The target is a general stress protein from Sporosarcina newyorkensis, possibly just one domain of it: MHEIFTTEQWEDLLDQSNEVPILLMKHSSTCPISLAAFDAFQRVETDLPKYYLIVQKSRPLSREIEGDLQIRHESPQLFLMKNGNVVWQATHYSIREPAITHAIQEHYA

The starting binder is an antibody Fv: VH: QVQLVESGGGLVKPGGSLRLSCVSSGFDIEKHSMSWVRQAPGGGLEWVANIYQIYGLKYYVDSVKGRFTSSRDNTKNSLFLQLNSLRAEDTGIYYCTRRHRGDGNWGQGTLVTVSS VL: DVVLTQSPLSLPVILGQPASISCRSSQSLDNGARRRSLNWFQQRPGQSPRRLIYKISNRDSGVPERFSGSGSGTDFTLEISRVEAEDVGIYYCMQRFQRPYTFGQGTKVEIK

Folding the sequences together gives this model.
Amino acid sequence: MHEIFTTEQWEDLLDQSNEVPILLMKHSSTCPISLAAFDAFQRVETDLPKYYLIVQKSRPLSREIEGDLQIRHESPQLFLMKNGNVVWQATHYSIREPAITHAIQEHYA
Amino acid sequence: QVQLVESGGGLVKPGGSLRLSCVSSGFDIEKHSMSWVRQAPGGGLEWVANIYQIYGLKYYVDSVKGRFTSSRDNTKNSLFLQLNSLRAEDTGIYYCTRRHRGDGNWGQGTLVTVSS
Amino acid sequence: DVVLTQSPLSLPVILGQPASISCRSSQSLDNGARRRSLNWFQQRPGQSPRRLIYKISNRDSGVPERFSGSGSGTDFTLEISRVEAEDVGIYYCMQRFQRPYTFGQGTKVEIK
């Protein structure tokens, strides 16, 4: 998994999503719900690129992503993206290994 | 100050090759995505290649795919574009750019002329 | 590919007067993560292009307030509120909405 910090890295991820689907998580490093979601995300076995940002460290980036996607900010929040579009998302308690695995199977075949 | 300086352009016959260089200063090329853009003699601008910061991923427009290859040398803070199998339509000024918030930093360009 | 069509292609202007350049996209730029990714560039004679505006309406650092961008959907505009002598050059719109990223054909601004 790779941490992102900058708008440039976000733009690069969007370009990468034209080649393969990508996973991006907004993570709150001090929230127990977010820690559990992050652990679940980390454990998922996949060939898809996995990215995350830490909301407290990268607030301007988190806002840019919210504005670009027009999806209300949450943390934890996990996106599956293809061709610059969100094809699946989950927040809070919904971020679990089986849910992520099913989303990957549905959108990456 | 951010600066990008291209070199390596010249006159070459169709089917020939050139290697363009872009020497960067004022920022660390390793930490940024870079691009190549060309300008035809009539003024038209064309996005040619992206060299992403993450994983060294690369993208080329279809008109140059398989003929052009870009690379970076972080120890020289430099970006390169290898131009192979050149065609007359590849004639133009070649710029390197830093992709920060949509290509705010451009070099002065280097002229490539492909002519019999 | 997204095609950008600029009008006019040649724009004679009077110093101190407003000027306006249109850019029309072959498809809407309103939706998706790259929404509103329409930029404007200025190329002065003998110089490389310089970005003026990113994401429709955001001025780049050091760009005078007389430059403004607007638009949505398929129709976008660059405005110069009071043309100055240094504004002579070619202006391009550019989209980063969809690869391959593309430019308009350019609008040449000249003083009358």
């Amino acid at each position: 998994m790779h941490e992102i910090f900058t708008t440039e890295q976000w733009e690069d991820l969007l370009d990468q999503s034209n080649e393969v689907p990508i996973l991006l998580m907004k993570h709150s490093s001090t929230c127990p719900i977010s820690l559990a979601a992050f652990d679940a995300f980390q454990r998922v076995e996949t060939d898809l690129p996995k990215y995350y940002l830490i909301v407290q460290k990268s607030r301007p980036l988190s806002r840019e992503i919210e504005g670009d996607l027009q999806i209300r900010h949450e943390s934890p929040q996990l996106f599956l993206m293809k061709n610059g579009n969100v094809v699946w998302q989950a927040t809070h308690y919904s971020i679990r290994e089986p849910a992520i695995t099913h989303a990957i199977q549905e959108h990456y075949a | 100050q951010v600066q990008l300086v291209e070199s390596g352009g010249g006159l070459v016959k169709p089917g020939g090759s050139l290697r363009l260089s872009c020497v960067s200063s004022g920022f660390d090329i390793e930490k940024h995505s870079m691009s190549w853009v060309r300008q035809a003699p009539g003024g038209g601008l064309e996005w040619v290649a992206n060299i992403y910061q993450i994983y060294g991923l690369k993208y080329y427009v279809d008109s140059v795919k398989g003929r052009f290859t870009s690379s970076r040398d972080n120890t020289k803070n430099s970006l390169f574009l290898q131009l192979n199998s050149l065609r007359a339509e590849d004639t133009g000024i070649y710029y390197c750019t830093r992709r920060h918030r949509g290509d705010g930093n451009w070099g002065q360009g280097t002229l490539v002329t492909v002519s019999s | 590919d997204v095609v950008l069509t600029q009008s006019p292609l040649s724009l004679p202007v009077i110093l101190g007067q407003p000027a306006s350049i249109s850019c029309r996209s072959s498809q809407s730029l309103d939706n998706g993560a790259r929404r509103r990714s329409l930029n404007w560039f200025q190329q002065r004679p003998g110089q490389s292009p310089r970005r003026l505006i990113y994401k429709i309406s955001n001025r780049d650092s050091g760009v005078p307030e007389r430059f403004s961008g607007s638009g949505s959907g398929t129709d976008f505009t660059l405005e110069i509120s009071r043309v100055e002598a240094e504004d002579v050059g070619i202006y391009y719109c550019m989209q980063r909405f969809q690869r391959p990223y593309t430019f308009g054909q350019g609008t040449k601004v000249e003083i009358k």

The site combines an acidic helical stretch (E8, E11, D12, D15 and E19, alongside Q16), a neighbouring patch around H2, P49 and Y51, and a second helix bearing E64 and D68. Binder residues are marked VH or VL, and unmarked residues belong to the target. Numbering runs sequentially along each chain, not by an antibody scheme. Every structure and binding outcome here is computed, and none is measured. Each variant is built on the baseline, the best design up to that point.

Is VH Q53E/R101K with VL A33G/R35K predicted to bind more strongly or more weakly than the starting design?

Result: More weakly. VH K101 trades arginine's salt bridge with E64 for contact with E8. VL G33 gives up L14 and a backbone hydrogen bond to G84, while VL K35 loses hydrogen bonds to G67 and Q70. VH E53 only grazes Q9. The blame could lie with any of them.

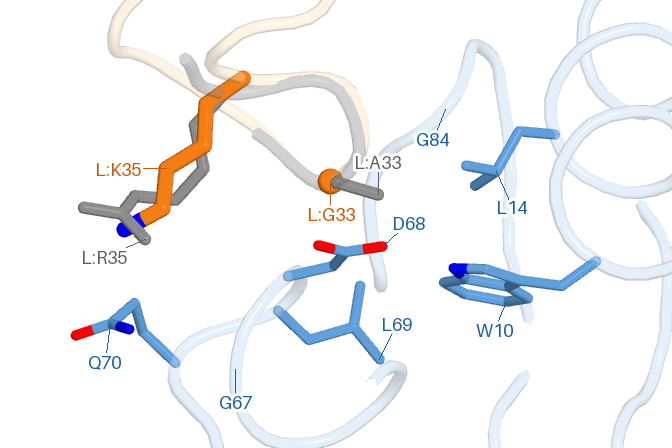
VL A33G/R35K near L14, G67, Q70 and G84, with old side chains gray, new ones orange and target residues blue. Throughout, dashed lines are the polar contacts of just the one model drawn; some don't hold up in repeat predictions, and the text doesn't count them.

Does VL A33G alone favour or disfavour predicted binding?

Result: It disfavours it. This CDR-L1 position again loses L14 and G84, and its neighbours VL R34 and VL R35 shed contacts too. Glycine has no methyl group and allows more backbone motion, which may loosen the loop in this setting.

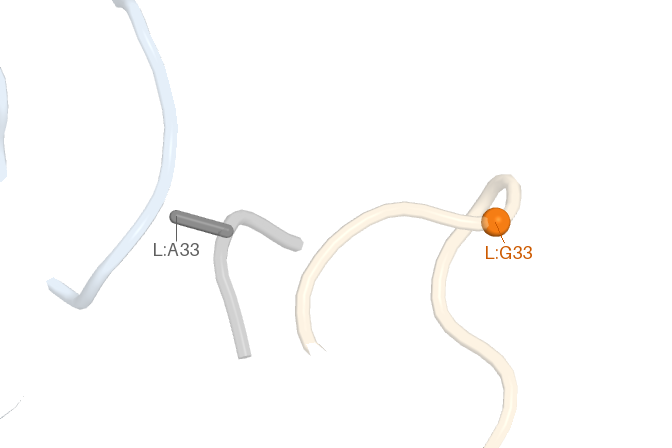
VL A33G, with the old binder laid onto the new pose.

Would VH Y59R change how the binder is expected to hold the target?

Result: Yes, more weakly. Tyrosine only brushes E19, whereas arginine forms a salt bridge with it. That looks attractive, and the contacts do not explain the decline.

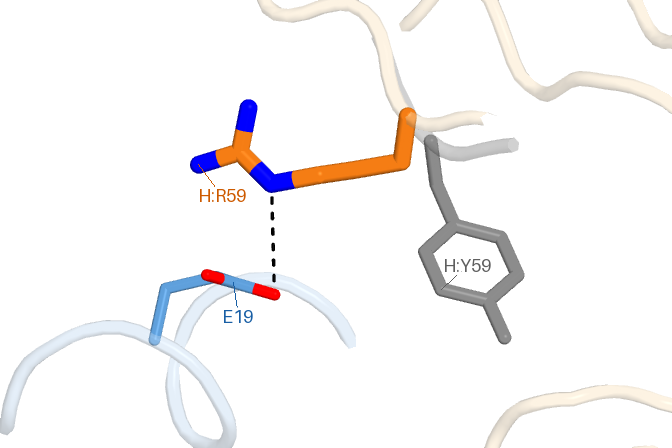
VH Y59R beside E19.

With VL R99L, would the modelled complex be more or less stable?

Result: More stable, and this becomes the baseline. In CDR-L3, leucine gives up a salt bridge with E19, keeps contact with N18 and settles against D15. VL K55 also loses its salt bridges to E64 and D68. A compact nonpolar side chain may suit this spot better than a long, flexible one that is costly to strip of water.

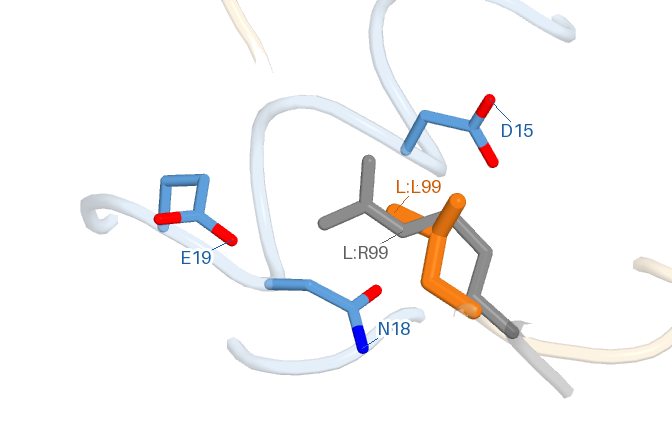
VL R99L among D15, N18 and E19.

If we introduce VH S33N/Y55W, should we expect an improvement?

Result: No, expect a large decline. VH N33 preserves serine's hydrogen bond to D12. In CDR-H2, VH Y55 rests against H2, P49 and Y51 and hydrogen bonds to the K50 backbone, but tryptophan keeps only H2. That makes it the likelier culprit, though this pair cannot settle the matter.

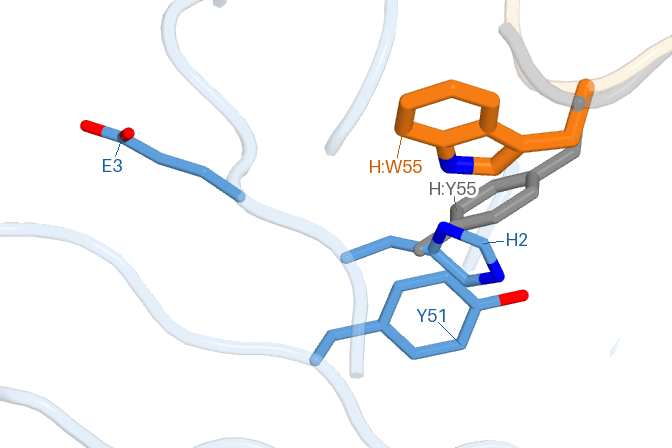
VH Y55W near H2, E3 and Y51, with the old binder laid onto the new pose.

On the baseline carrying VL L99, is VL A33G a stronger or weaker predicted binder?

Result: Weaker. Alanine here sits against L14 and D68, while glycine merely skims the surface around D68. VL R34 and VL R35 lose hydrogen bonds, again suggesting a disturbed loop.

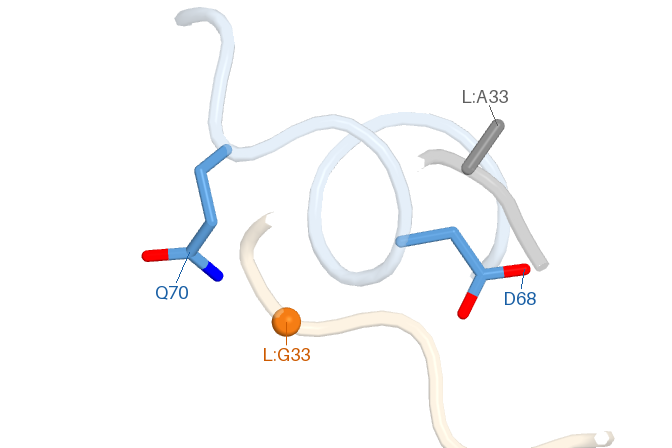
VL A33G near D68 and Q70, with the old binder laid onto the new pose.

Does VH I54F/R101S help or hinder binding in the model?

Result: It helps, and both mutations join the baseline. VH F54 keeps isoleucine's contacts with H2 and Y51 but leaves Q9. Its flat ring plausibly suits those aromatic partners. VH S101 drops a backbone hydrogen bond to E8 and makes no lasting contact. Neither mutation can take sole credit.

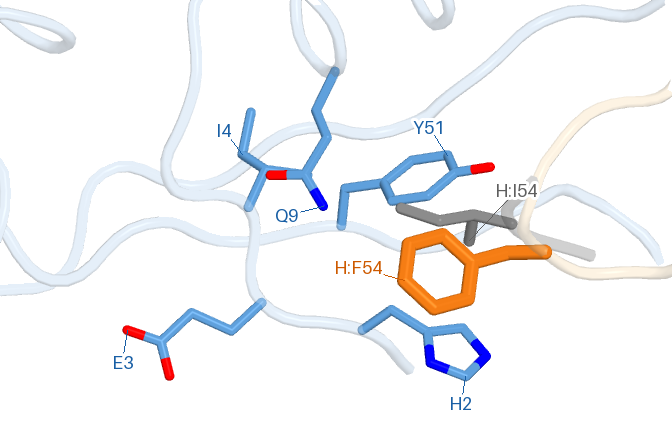
VH I54F near H2, Q9 and Y51.

Would VH L57I/S101D with VL A33G/R96D alter the predicted binding?

Result: Yes, it strengthens it, and all four are carried forward. VH I57 adds E19 and V20 to leucine's contacts with Q16 and P49, suggesting a better fit for a side chain branched near the backbone. Neither new aspartate engages the target, and VL D96 forfeits a salt bridge with E11. VL G33 loses its close contact with L14 and D68. Given its earlier setbacks, it may be a passenger or may depend on its new surroundings.

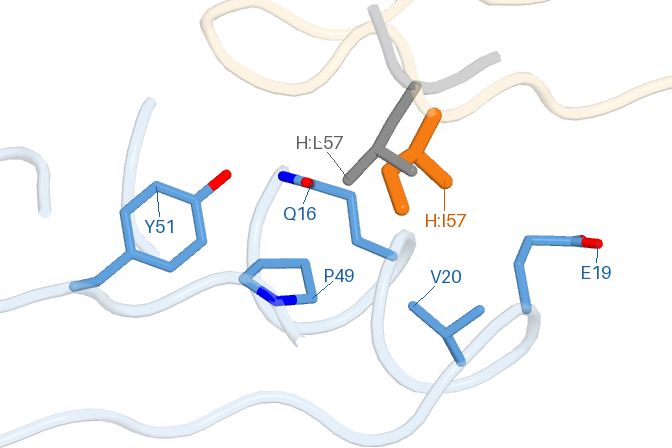
VH L57I among Q16, E19, V20 and P49.

If VH Y55W goes in by itself, is the complex predicted to gain or lose stability?

Result: It loses a great deal. Tryptophan lies against H2, P49, K50 and Y51, yet lacks tyrosine's hydrogen bond to the K50 backbone. Broad contact apparently cannot replace that bond, and the larger ring may also fit poorly.

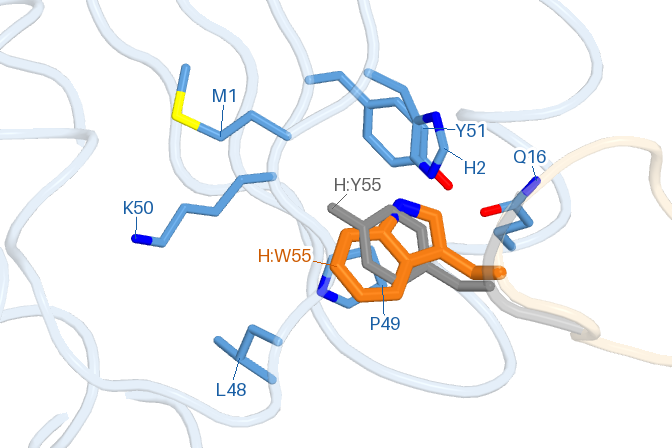
VH Y55W against H2, P49, K50 and Y51.

Should we expect VH I57L with VL R34E to improve the binder?

Result: No, expect a decline. Returning to leucine gives up E19 and V20, and VH Y52 loses its hydrogen bond to D15. VL E34 makes no stable contact and replaces a positive charge near D68 with a negative one. Poorer packing and repulsion are both plausible causes.

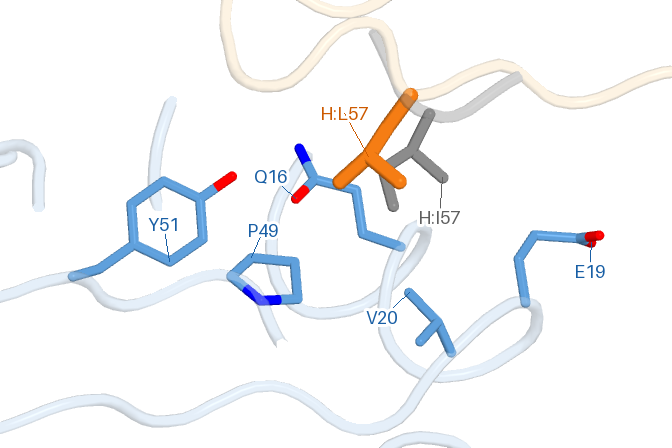
VH I57L near Q16, E19, V20 and P49.

Is VH Y55H predicted to be a stronger or weaker binder than the baseline?

Result: Weaker. Histidine retains H2, P49 and Y51 but misses the K50 backbone, and the bond between VH Y52 and D15 also goes. A smaller ring seems able to occupy the patch without matching tyrosine's reach.

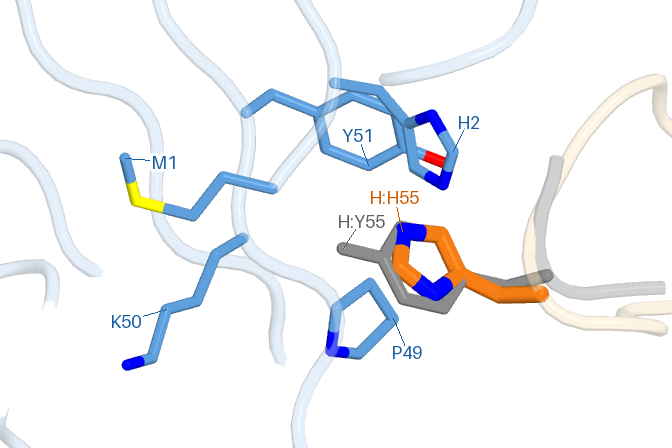
VH Y55H near H2, P49, K50 and Y51.

Does VH Y52N/K58R with VL G33R/Y101N favour or disfavour modelled binding?

Result: It strongly disfavours it. VH Y52 lies across D12, D15 and Q16, and both it and VL Y101 hydrogen bond to D15. The shorter asparagines keep almost none of this. VH R58 finds no partner, while VL R33 gains hydrogen bonds to the D68 and G84 backbones. Losing both tyrosines is the likeliest cause, though it is not isolated.

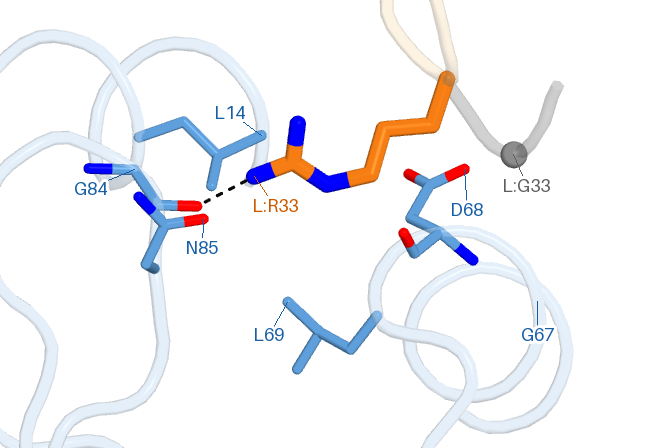
VL G33R near L14, D68 and G84.

Would VH H100F with VL R36Q make any difference to predicted binding?

Result: Essentially none, so the baseline stays. In CDR-H3, phenylalanine gives up histidine's hydrogen bonds to D12 and the E8 backbone, but still covers both residues and adds E11. The extra contact may offset the lost bonds. VL position 36 stays out of the interface with either residue.

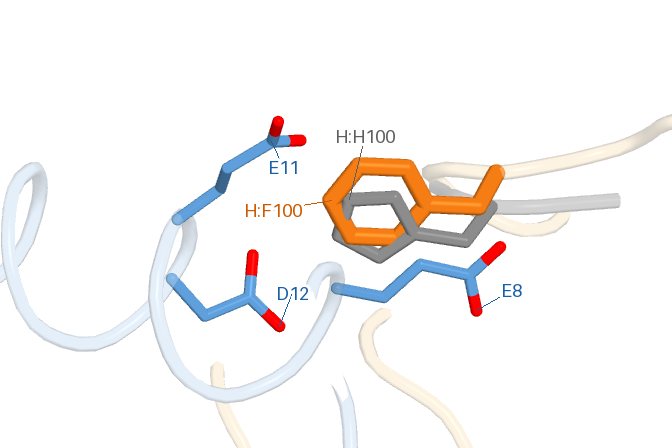
VH H100F against E8, E11 and D12.

With VH I57V and VL R35H/L99I/Y101P, would the computed complex be more or less stable?

Result: Much less stable. The smaller VH V57 loses P49, and VL H35 exchanges a salt bridge with E64 for contact with T7. VL I99 still meets D15, but VL P101 does not, and VH Y52 loses its bond there too. Once more, both tyrosine bonds to D15 vanish in a large decline, although the other losses may contribute.

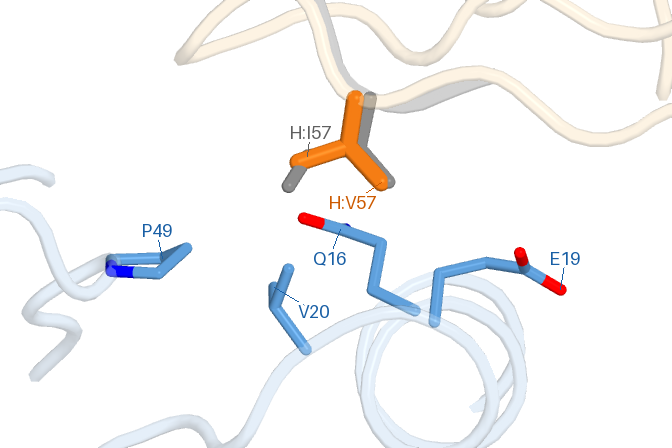
VH I57V near Q16, E19, V20 and P49.

If we introduce VL R36E, should we expect better binding?

Result: No, expect no meaningful change, and the baseline stands. Neither arginine nor glutamate holds a contact with the target, which probably explains why reversing the charge matters so little.

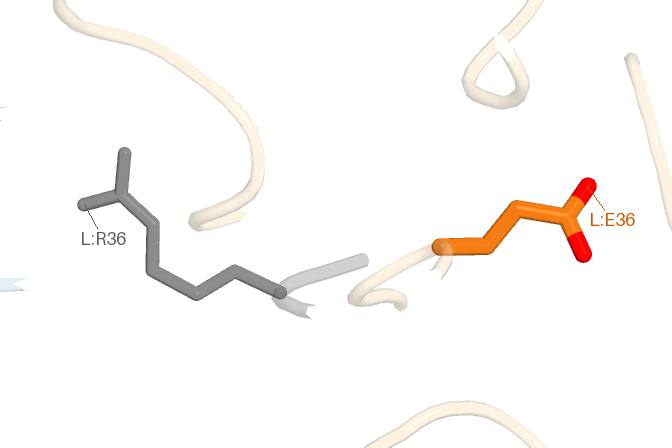
VL R36E, with the old binder laid onto the new pose.

Is VH Y55A/I57V a stronger or weaker binder in the prediction?

Result: Weaker. Alanine abandons all of tyrosine's contacts, and valine loses V20 and P49. Both trim the cover over the same patch. The decline is milder than with tryptophan at VH 55, hinting that an ill-fitting ring costs more than a gap.

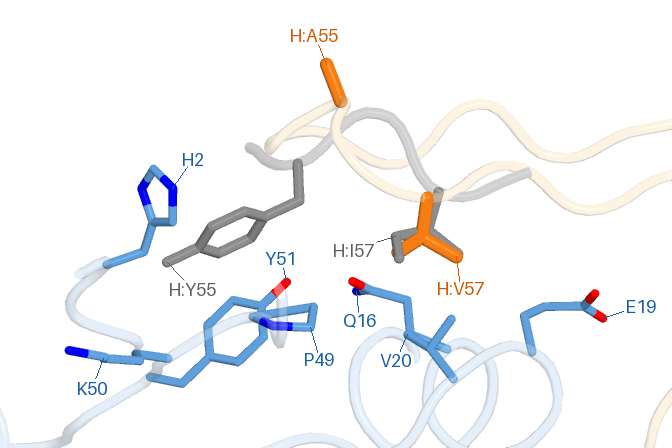
VH Y55A/I57V near H2, V20, P49 and Y51.

Does VH Y52E favour or disfavour predicted binding?

Result: It disfavours it. Glutamate keeps Q16 but loses D12 and D15, including the hydrogen bond. It offers neither a ring nor a hydroxyl donor, and its charge is probably unwelcome beside two aspartates.

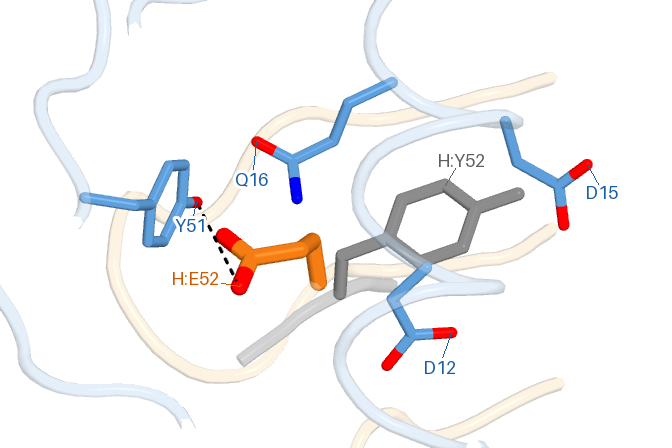
VH Y52E near D12, D15 and Q16.

The best design overall carries VH I54F/L57I/R101D and VL A33G/R96D/R99L. Its interface is modelled with confidence, and it is predicted to bind far better than the starting design.

Its sequences are: VH: QVQLVESGGGLVKPGGSLRLSCVSSGFDIEKHSMSWVRQAPGGGLEWVANIYQFYGIKYYVDSVKGRFTSSRDNTKNSLFLQLNSLRAEDTGIYYCTRRHDGDGNWGQGTLVTVSS VL: DVVLTQSPLSLPVILGQPASISCRSSQSLDNGGRRRSLNWFQQRPGQSPRRLIYKISNRDSGVPERFSGSGSGTDFTLEISRVEAEDVGIYYCMQDFQLPYTFGQGTKVEIK

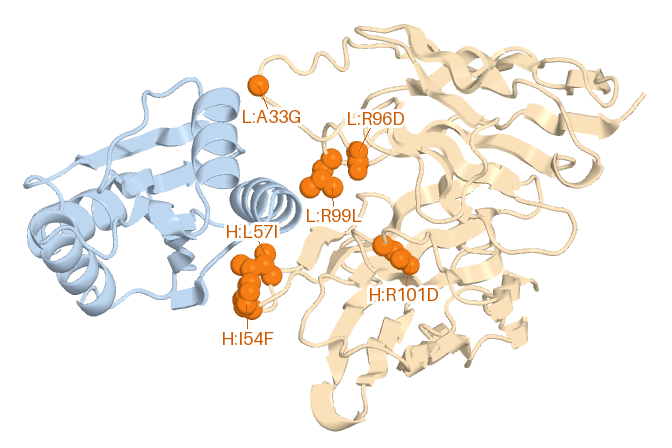
The final complex, with the target pale blue, the binder pale orange and side chains that differ from the start as orange spheres.

So what does this target want? The predictions favour a close-fitting CDR-H2 with tyrosine at VH 55, whose ring covers H2, P49 and Y51 while the residue hydrogen bonds to the K50 backbone. The best design flanks it with phenylalanine at VH 54 and isoleucine at VH 57, although both arrived alongside other mutations.

On the acidic helix, the predictions favour neutral side chains that cover the surface and donate hydrogen bonds. VH Y52 and VL Y101 converge on D15, with nonpolar VL L99 beside them. VH S33 and VH H100 bond to D12, and phenylalanine appears tolerable at VH 100. Salt bridges remain from VL R35 to E64 and VL K55 to E11, while VL 36 accepts varied residues.

Avoid replacing VH Y55, especially with tryptophan, or stripping the tyrosines from around D15. Treat glycine at VL 33 cautiously, since it lowers predicted binding whenever it is tried alone. And do not add arginine simply because the site is acidic: the model prefers leucine at VL 99 and tyrosine at VH 59, even though arginine forms a salt bridge from either position.